# Fitting a helical minibinder to a DUF6669 protein

A binder that covers a mixed polar and nonpolar surface faces a chemical trade: burying hydrocarbon is favorable, but polar groups stripped of water need new partners. The DUF6669 family protein from Pygmaiobacter massiliensis presents such a surface to a 75-residue minibinder.

Target sequence: MQAQTFYTVKGVLPKGFVGHIAYSTVLPKAITGVQLKFVFDKKNLLEDEESFHDECVQTLAAQAPKLVPTQELIDHFCASAKTEINVSVFFDDYCAGSAHRNSAEKEFFITPTAASEGFTPCQPCGVARVVLHVLNVLNDETAYTLTMEEYKQ

Starting binder: GYEKVVEEILMLADSEEEKQILDLVIKLAKEGLSDAKIAHKALNKMMELGLSPEGEASRYVDVALRMIDDVLASQ

Predicted starting complex, target first:
């Protein structure tokens, strides 16, 4: 099987970024499946800084601005400090699924007969929309790459 | 603990629709579904309720899953 990459994007995120980033592309004609790979660096805190606790509180406030967090919630958020970026995929108005995994490297596929965990088998068609769900970014200049390839058996 | 985290998650909701989404997340997490499956079902529920999968409800789902995972890991 020979995969052909038809979409590649790269980006760089600043420390403390929270939000969604969406990429759209028109799928190639006669595509029988897609394989996606999403990789980011600097998942764990690179420098142990005195300001880390305050930065965690700021990130939590950005994620949930209406929440008045308890000390327990703040402590849990700081103790689990990892950059987390999750991925969901849509074909036109159809949600194919989500790769919510605690990993810096995510690889998954979607075909009409089989799909990776978190996705539903379906025919890739139309406009593919890939949404990056960025929860927090611990380290400045965190870089990522998203690729889409045709997937064939 | 866990019960307190659930209360905090439900406080994220601005509307009845958002509360339904977060209730679903909490229910599925108790049933032991993976984060990927929970997120997928939550995204479908958002679209059924007319909420954007790229909006605040989706962000609240991501935050809720993180909060649940963190408290369970601390046990």
């Amino acid at each position: 099987m020979q995969a052909q990459t038809f979409y590649t994007v790269k980006g760089v995120l600043p420390k403390g970024f929270v939000g969604h980033i969406a990429y759209s592309t028109v799928l190639p004609k006669a595509i029988t499946g897609v394989q996606l790979k999403f990789v980011f660096d600097k998942k764990n805190l690179l420098e142990d800084e005195e300001s880390f606790h305050d930065e965690c509180v700021q990130t939590l406030a950005a994620q949930a601005p209406k929440l008045v967090p308890t000390q327990e919630l703040i402590d849990h958020f700081c103790a689990s400090a990892k950059t987390e970026i999750n991925v969901s995929v849509f074909f036109d108005d159809y949600c194919a699924g989500s790769a919510h995994r605690n990993s810096a490297e995510k690889e998954f596929f979607i075909t009409p007969t089989a799909a990776s965990e978190g996705f539903t088998p379906c025919q890739p068609c139309g406009v593919a929309r890939v949404v990056l769900h960025v929860l927090n970014v611990l380290n400045d200049e965190t870089a990522y790459t998203l690729t889409m390839e045709e997937y064939k058996q | 603990g866990y019960e307190k985290v659930v209360e905090e998650i439900l406080m994220l909701a601005d509307s009845e629709e958002e509360k339904q989404i977060l209730d679903l997340v909490i229910k599925l997490a108790k049933e032991g579904l993976s984060d990927a499956k929970i997120a997928h079902k939550a995204l479908n529920k958002m679209m059924e309720l007319g909420l954007s999968p790229e909006g605040e409800a989706s962000r609240y789902v991501d935050v809720a899953l993180r909060m649940i995972d963190d408290v369970l890991a601390s046990q």

All structures and outcomes here are computer predictions, not measurements.

The binder's helix 3 lies along a target strand and neighboring loops, helix 4 spans strands and helices, and helix 1 meets the region around target Leu67. Each step mutates the working design, the best so far, and the mutations are kept only if predicted binding improves. Mutated residues always belong to the binder.

## The edges of the interface

Step 1. Versus the starting design, a variant with Glu8 to Gln, Asp35 to Tyr and Ser74 to Gln is predicted to bind worse. Gln8 still touches target Leu67, Tyr35 settles against target His100, and Gln74 loses a faint contact with target His76. Binder Asp62 also loses its hydrogen bond to His100. No single mutation can be blamed.

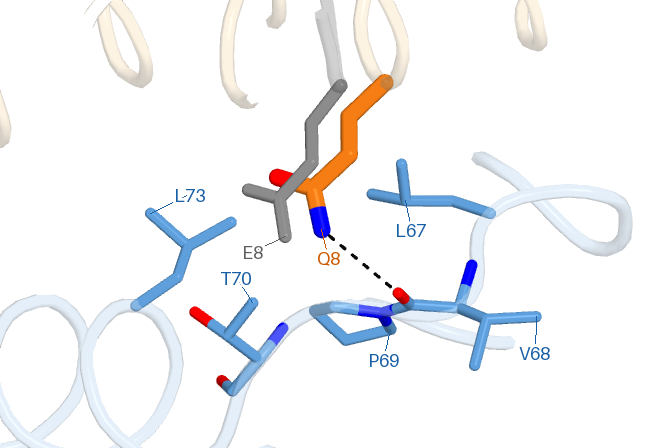
Glu8 to Gln near target Leu67 and Thr70, with the old side chain gray, the new one orange and the target blue. Throughout, dashed lines are the polar contacts of just the one model drawn; only those that persist from model to model count as bonds in the text.

Step 2. Asp35 to Asn is evaluated alone, and the prediction is neutral. The amide rests against target His100, which the acid only grazed. Binder Asp62 again loses its bond to His100, so that loss is unlikely to explain step 1 by itself.

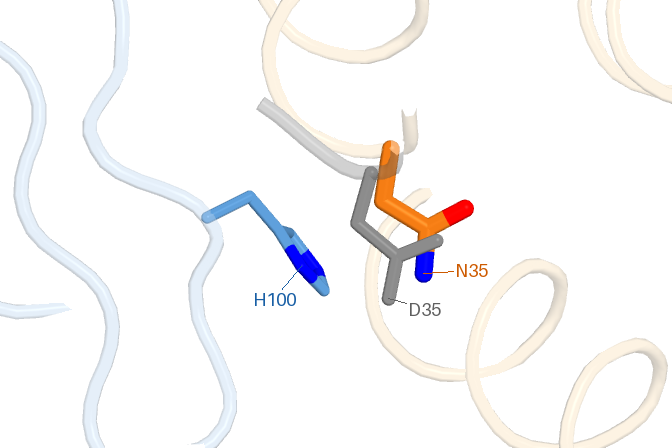
Asp35 to Asn beside target His100.

Step 3. Combining Lys37 to Gln, Arg59 to Phe and Asp70 to Ala neither helps nor hurts computed binding. Gln37 withdraws from target Glu117. In helix 4, Phe59 exchanges a hydrogen bond to the target's Gln63 backbone for contact with Val18 and Leu135, while Ala70 gives up a bond to target Ser80 and touches His76. Gains and losses may cancel.

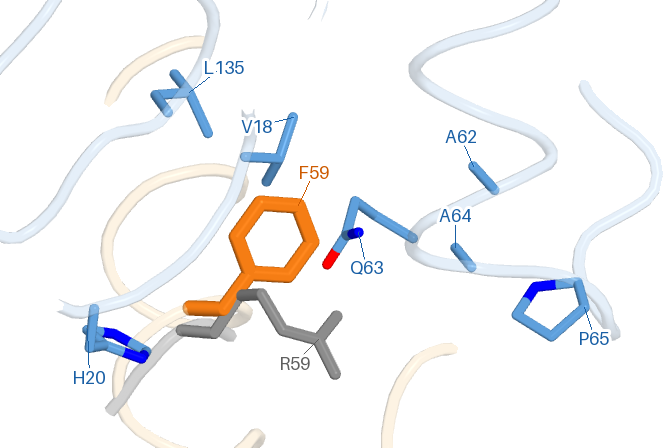
Arg59 to Phe among target Val18, Gln63 and Leu135.

## The target's strands and the Leu67 loop

Step 4. Relative to the working design, His40 to Leu makes the predicted interaction far weaker. His40, in helix 3, hydrogen-bonds to the backbone of target Cys95 and Gly118 while lying against Ala96, Gly97 and Phe119. With leucine, no reliable complex emerges. A hydrocarbon cannot satisfy those backbone groups, which probably accounts for the loss.

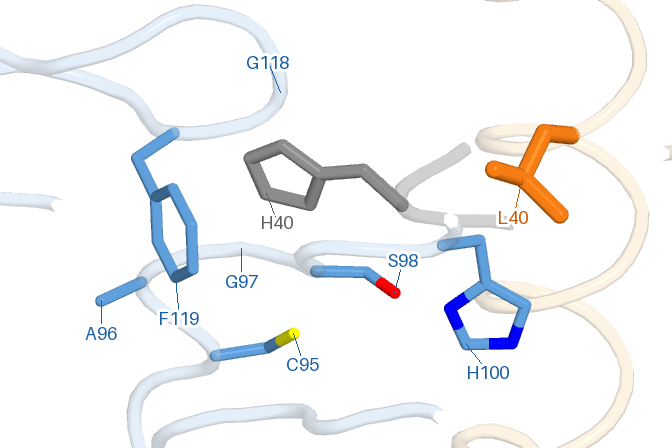
His40 to Leu, overlaid on the earlier pose, near target Cys95, Gly97 and Gly118.

Step 5. For the variant with Glu8 to Phe, Met47 to Ile and Glu54 to Tyr, modelled binding is essentially unchanged. Phe8 extends from target Leu67 to Leu60, Ala64 and Leu73, but Ile47 leaves target Phe90. Tyr54, in the loop before helix 4, reaches Phe90 and replaces the salt bridge to target Arg129 with a hydrogen bond. The added nonpolar contact brings no net gain.

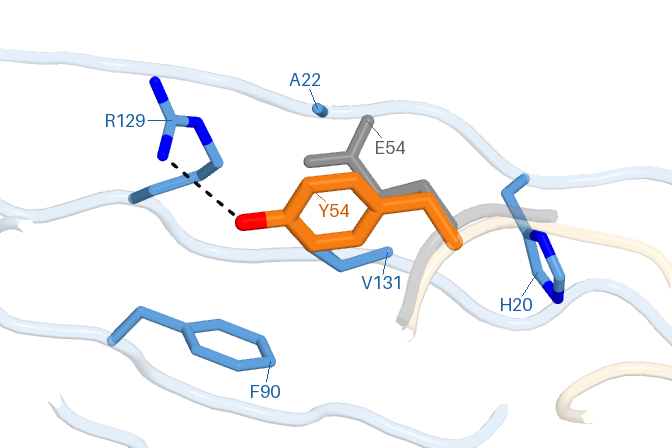
Glu54 to Tyr among target Phe90, Arg129 and Val131.

Step 6. Carrying Glu8 to Met, Ser58 to Asn and Val71 to Ile, the binder is expected to bind far more weakly. Met8 shifts from target Leu67 to Leu73, Asn58 preserves the hydrogen bond to target His133, and Ile71 moves closer to target His76. These contacts do not explain so large a drop.

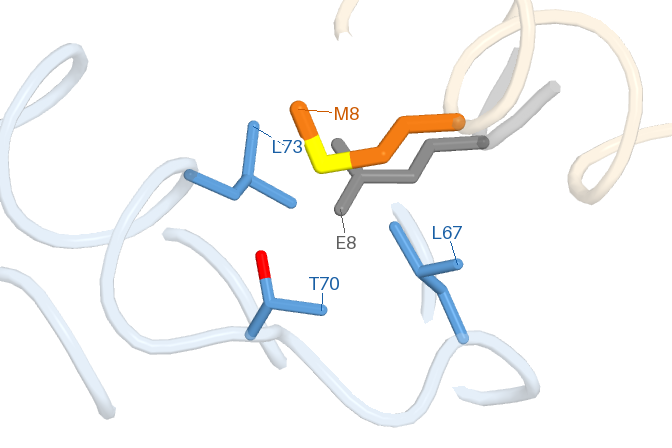
Glu8 to Met near target Leu67 and Leu73.

Step 7. Versus the working design, Leu12 to Lys, Met47 to Tyr and Ser58 to Glu together give far worse predicted binding. The complex becomes too uncertain to interpret. The original residues met target Ala64, Phe90 and His133, respectively. Burying a new charge or crowding in a ring could be responsible, but the effects cannot be separated.

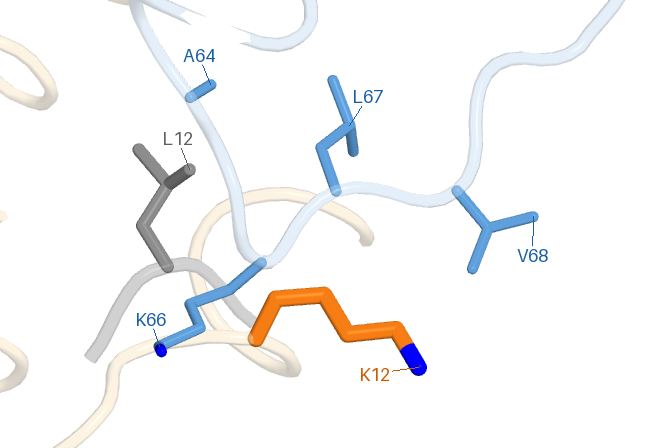
Leu12 to Lys near target Ala64, Lys66 and Leu67.

## Helix 4 and the flanking charges

Step 8. Arg59 to Phe is evaluated by itself, and the computed verdict is neutral. The ring gives up the bond to the target's Gln63 backbone and nestles among Val18, Leu60, Phe77 and Leu135. These nonpolar neighbors may compensate for the lost bond.

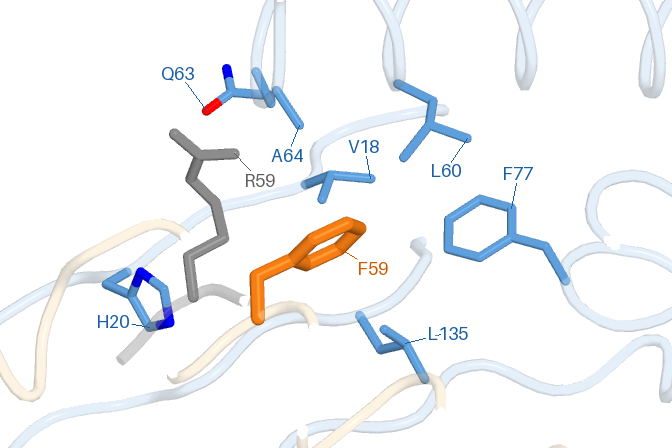
Arg59 to Phe among target Val18, Leu60, Phe77 and Leu135.

Step 9. Lys37 to Gln alone neither helps nor hurts predicted binding. Contact with target Glu117 fades, as in step 3. The lysine lay against that acid without forming a salt bridge, so its charge probably contributed little.

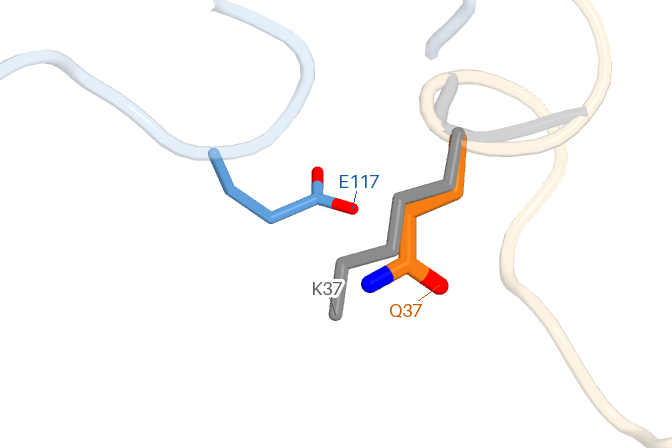
Lys37 to Gln beside target Glu117.

Step 10. Val71 to Ile leaves the modelled interaction neither stronger nor weaker. Valine only brushes target His76, and isoleucine here makes no lasting contact. The drop in step 6 therefore more likely comes from Met8, Asn58 or the combination.

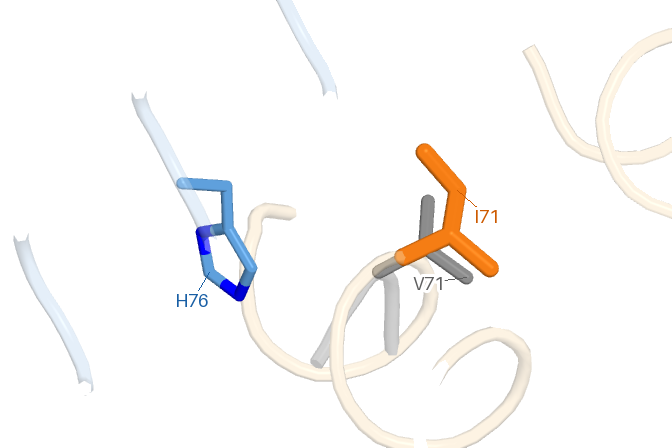
Val71 to Ile near target His76.

Step 11. For the Val63 to Asn variant, predicted binding is worse. Asn63 stays against target Gln63 and adds a hydrogen bond to its backbone, while binder Met47 loses target Phe90. The new bond may not repay the cost of dehydrating an amide, and asparagine is also a poor helix former.

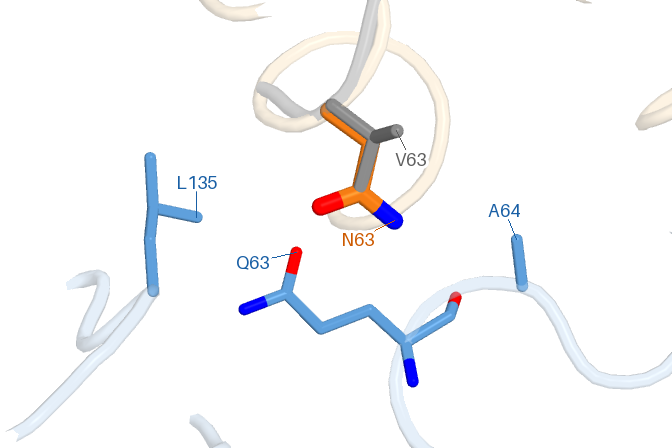
Val63 to Asn beside target Gln63, Ala64 and Leu135.

Step 12. Carrying Asp14 to Met, the binder forms a weaker computed interaction. Asp14, in the loop after helix 1, makes a salt bridge with target Lys66, whereas methionine finds no steady partner. Binder contacts with target Gln63, Ala64 and His100 also diminish, suggesting that the charge pair helps position the binder.

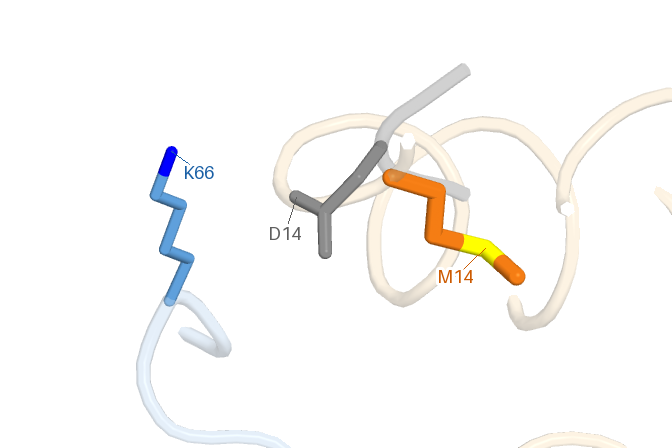
Asp14 to Met beside target Lys66.

## Along helix 3

Step 13. Versus the working design, a variant with Ala36 to Asp, His40 to Gln and Glu54 to Tyr is predicted to bind worse. Asp36 bonds to the target's His100 backbone and pairs with Arg101, but sits near the like charge of Glu117. Gln40 bonds to target Ala96 and Thr120 instead of Cys95 and Gly118, and Tyr54 behaves as in step 5. Charge repulsion and the rearranged bonds are both plausible costs.

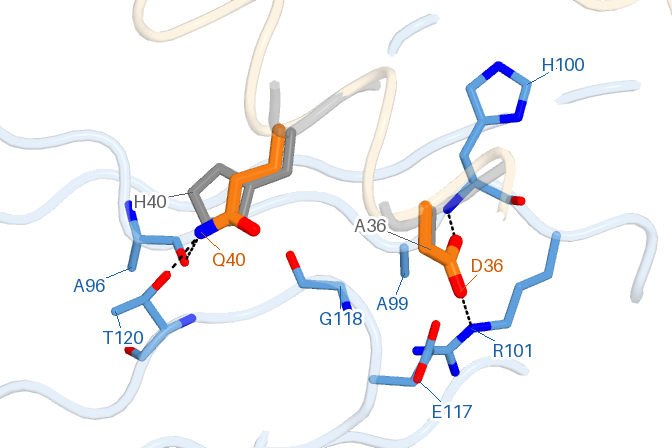
His40 to Gln and Ala36 to Asp near target Ala96, Arg101, Glu117 and Thr120.

Step 14. Leu12 to Ala, His40 to Phe and Glu54 to Ser are evaluated together, and the prediction is strongly unfavorable. No dependable pose remains. Phenylalanine offers a ring without histidine's hydrogen-bonding nitrogens, consistent with step 4, although shortening the residues facing target Ala64 and Arg129 may also matter.

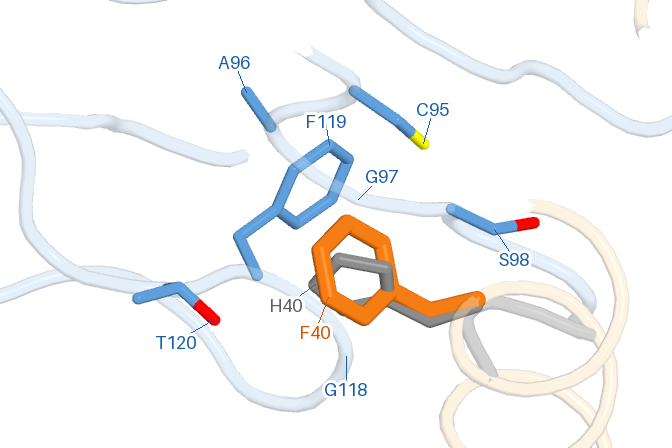
His40 to Phe, overlaid on the earlier pose, near target Cys95, Gly118 and Phe119.

Step 15. Met47 to Gln helps predicted binding and enters the working design. Methionine lay against target Phe90, whereas glutamine hydrogen-bonds to the backbone of target Asp93. An amide of similar reach seems to suit this loop better. Binder Leu65 also gains contact with target His100, but it does so in neutral and weaker variants too.

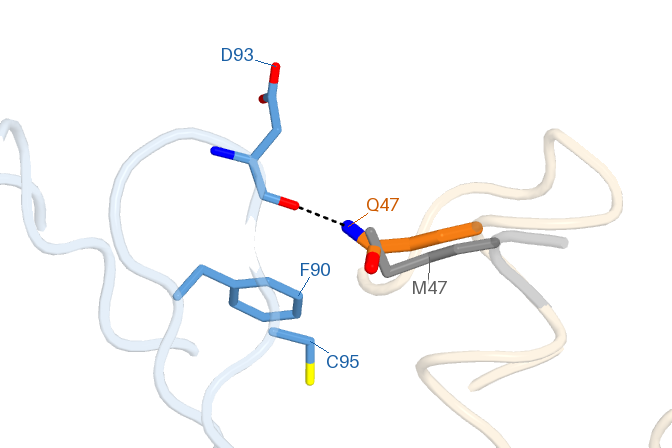
Met47 to Gln near target Phe90, Asp93 and Cys95.

Step 16. Relative to the new working design, Leu10 to Tyr, His40 to Leu and Glu54 to Tyr make the expected interaction far weaker. The binder has no credible placement. Leu10 had no steady target contact, and Tyr54 was tolerated in step 5. Leu40, damaging alone in step 4, is the likeliest cause.

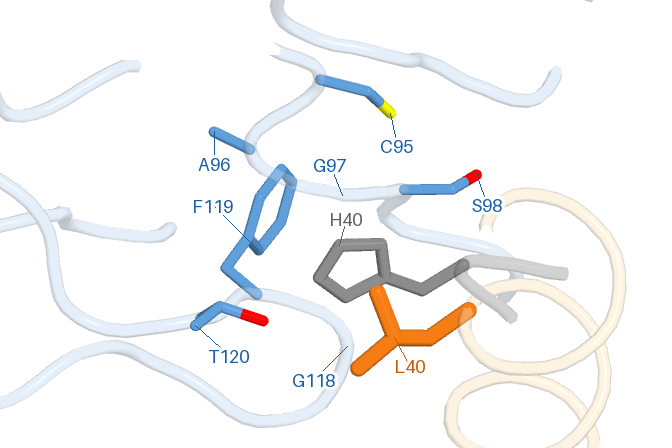
His40 to Leu near target Cys95, Gly118 and Thr120.

Step 17. For the variant with Ala36 to Lys, His40 to Arg and Leu43 to Glu, modelled binding is far worse. Again the pose is unresolved. Long charged side chains now occupy the helix face that lay close to target Cys95, Gly97 and Gly118, where they may be hard to fit or hydrate.

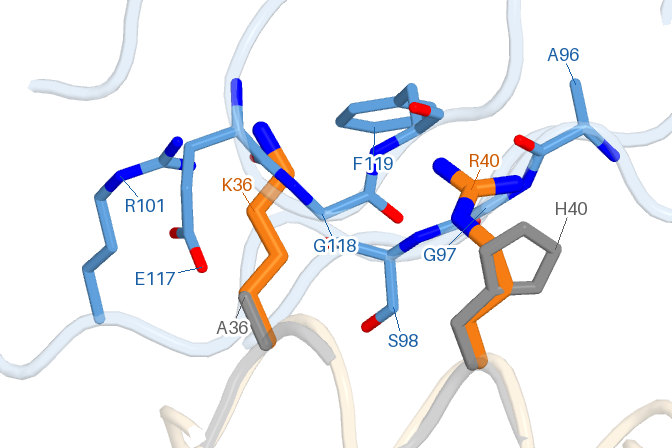
His40 to Arg and Ala36 to Lys, overlaid on the earlier pose, near target Gly97, Arg101 and Glu117.

## Around target His20 and His100

Step 18. Carrying Glu8 to Gln, Ala36 to Ser and Arg59 to Met, the binder is predicted to bind more strongly, and all three mutations join the working design. Gln8 only skims target Leu67, which binder Leu12 now contacts. Ser36 bonds to the target's His100 backbone, which alanine could not do with its side chain. Met59 gives up arginine's hydrogen bond and spreads across target Val18, Gly19, His20, Gln63 and Leu135. An uncharged bond and flexible packing are plausible gains, but the credit belongs to the set.

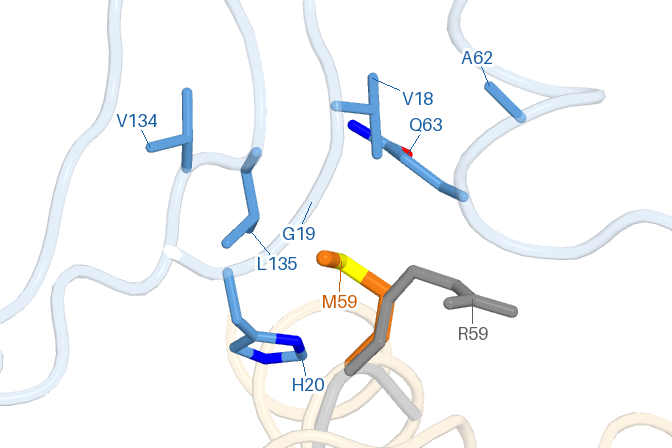
Arg59 to Met among target Val18, His20, Gln63 and Leu135.

Step 19. Versus this working design, Ser58 to Ala is predicted to bind about equally well, so serine stays. Both position 58 and binder Asp62 lose their hydrogen bonds to target His133. Those bonds appear dispensable. Since both variants with larger residues here fared badly, size may matter more, though each carried other mutations.

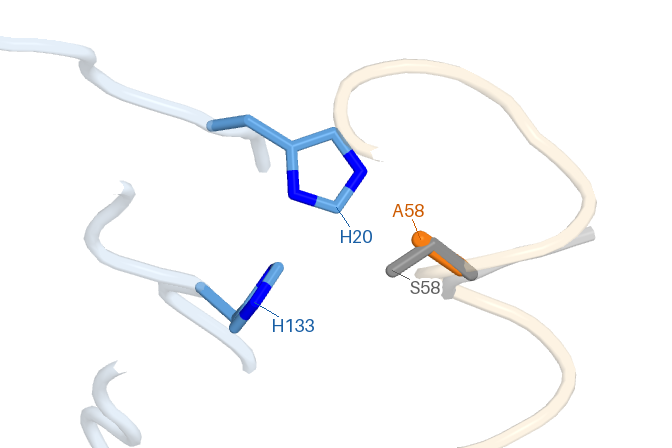
Ser58 to Ala near target His20 and His133.

## What the target asks of a binder

The best design comes from step 18 and carries Glu8 to Gln, Ala36 to Ser, Met47 to Gln and Arg59 to Met. It is predicted to bind far better than the start, with a confidently modelled interface.

Final binder: GYEKVVEQILMLADSEEEKQILDLVIKLAKEGLSDSKIAHKALNKMQELGLSPEGEASMYVDVALRMIDDVLASQ

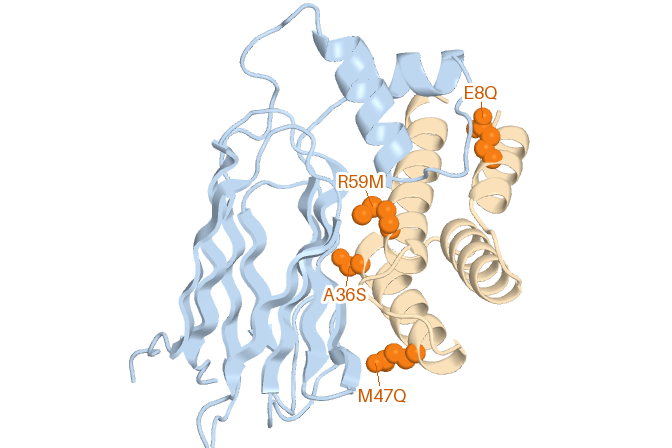
The final complex, with the target pale blue, the binder pale orange and the side chains that differ from the start as orange spheres.

The predictions favor polar side chains that reach the target's backbone from helix 3. His40 is the clearest case, since every variant replacing it fares worse. Gln47 toward target Asp93 is the only gain traced to a single mutation, and Ser36 toward target His100 has support as part of a group.

Elsewhere, the predictions favor an acid at position 14 facing target Lys66 and valine over asparagine at 63. The best design also has a flexible nonpolar residue at 59, a small one at 58, and leucines at 12 and 43 covering target Leu67 and Cys95. Positions 35, 37 and 71 tolerate modest changes.

The models argue against nonpolar replacements for His40 or Asp14 and, less directly, against crowding charges onto the contact face of helix 3. An extra hydrogen bond or a larger ring is not enough in itself to improve predicted binding.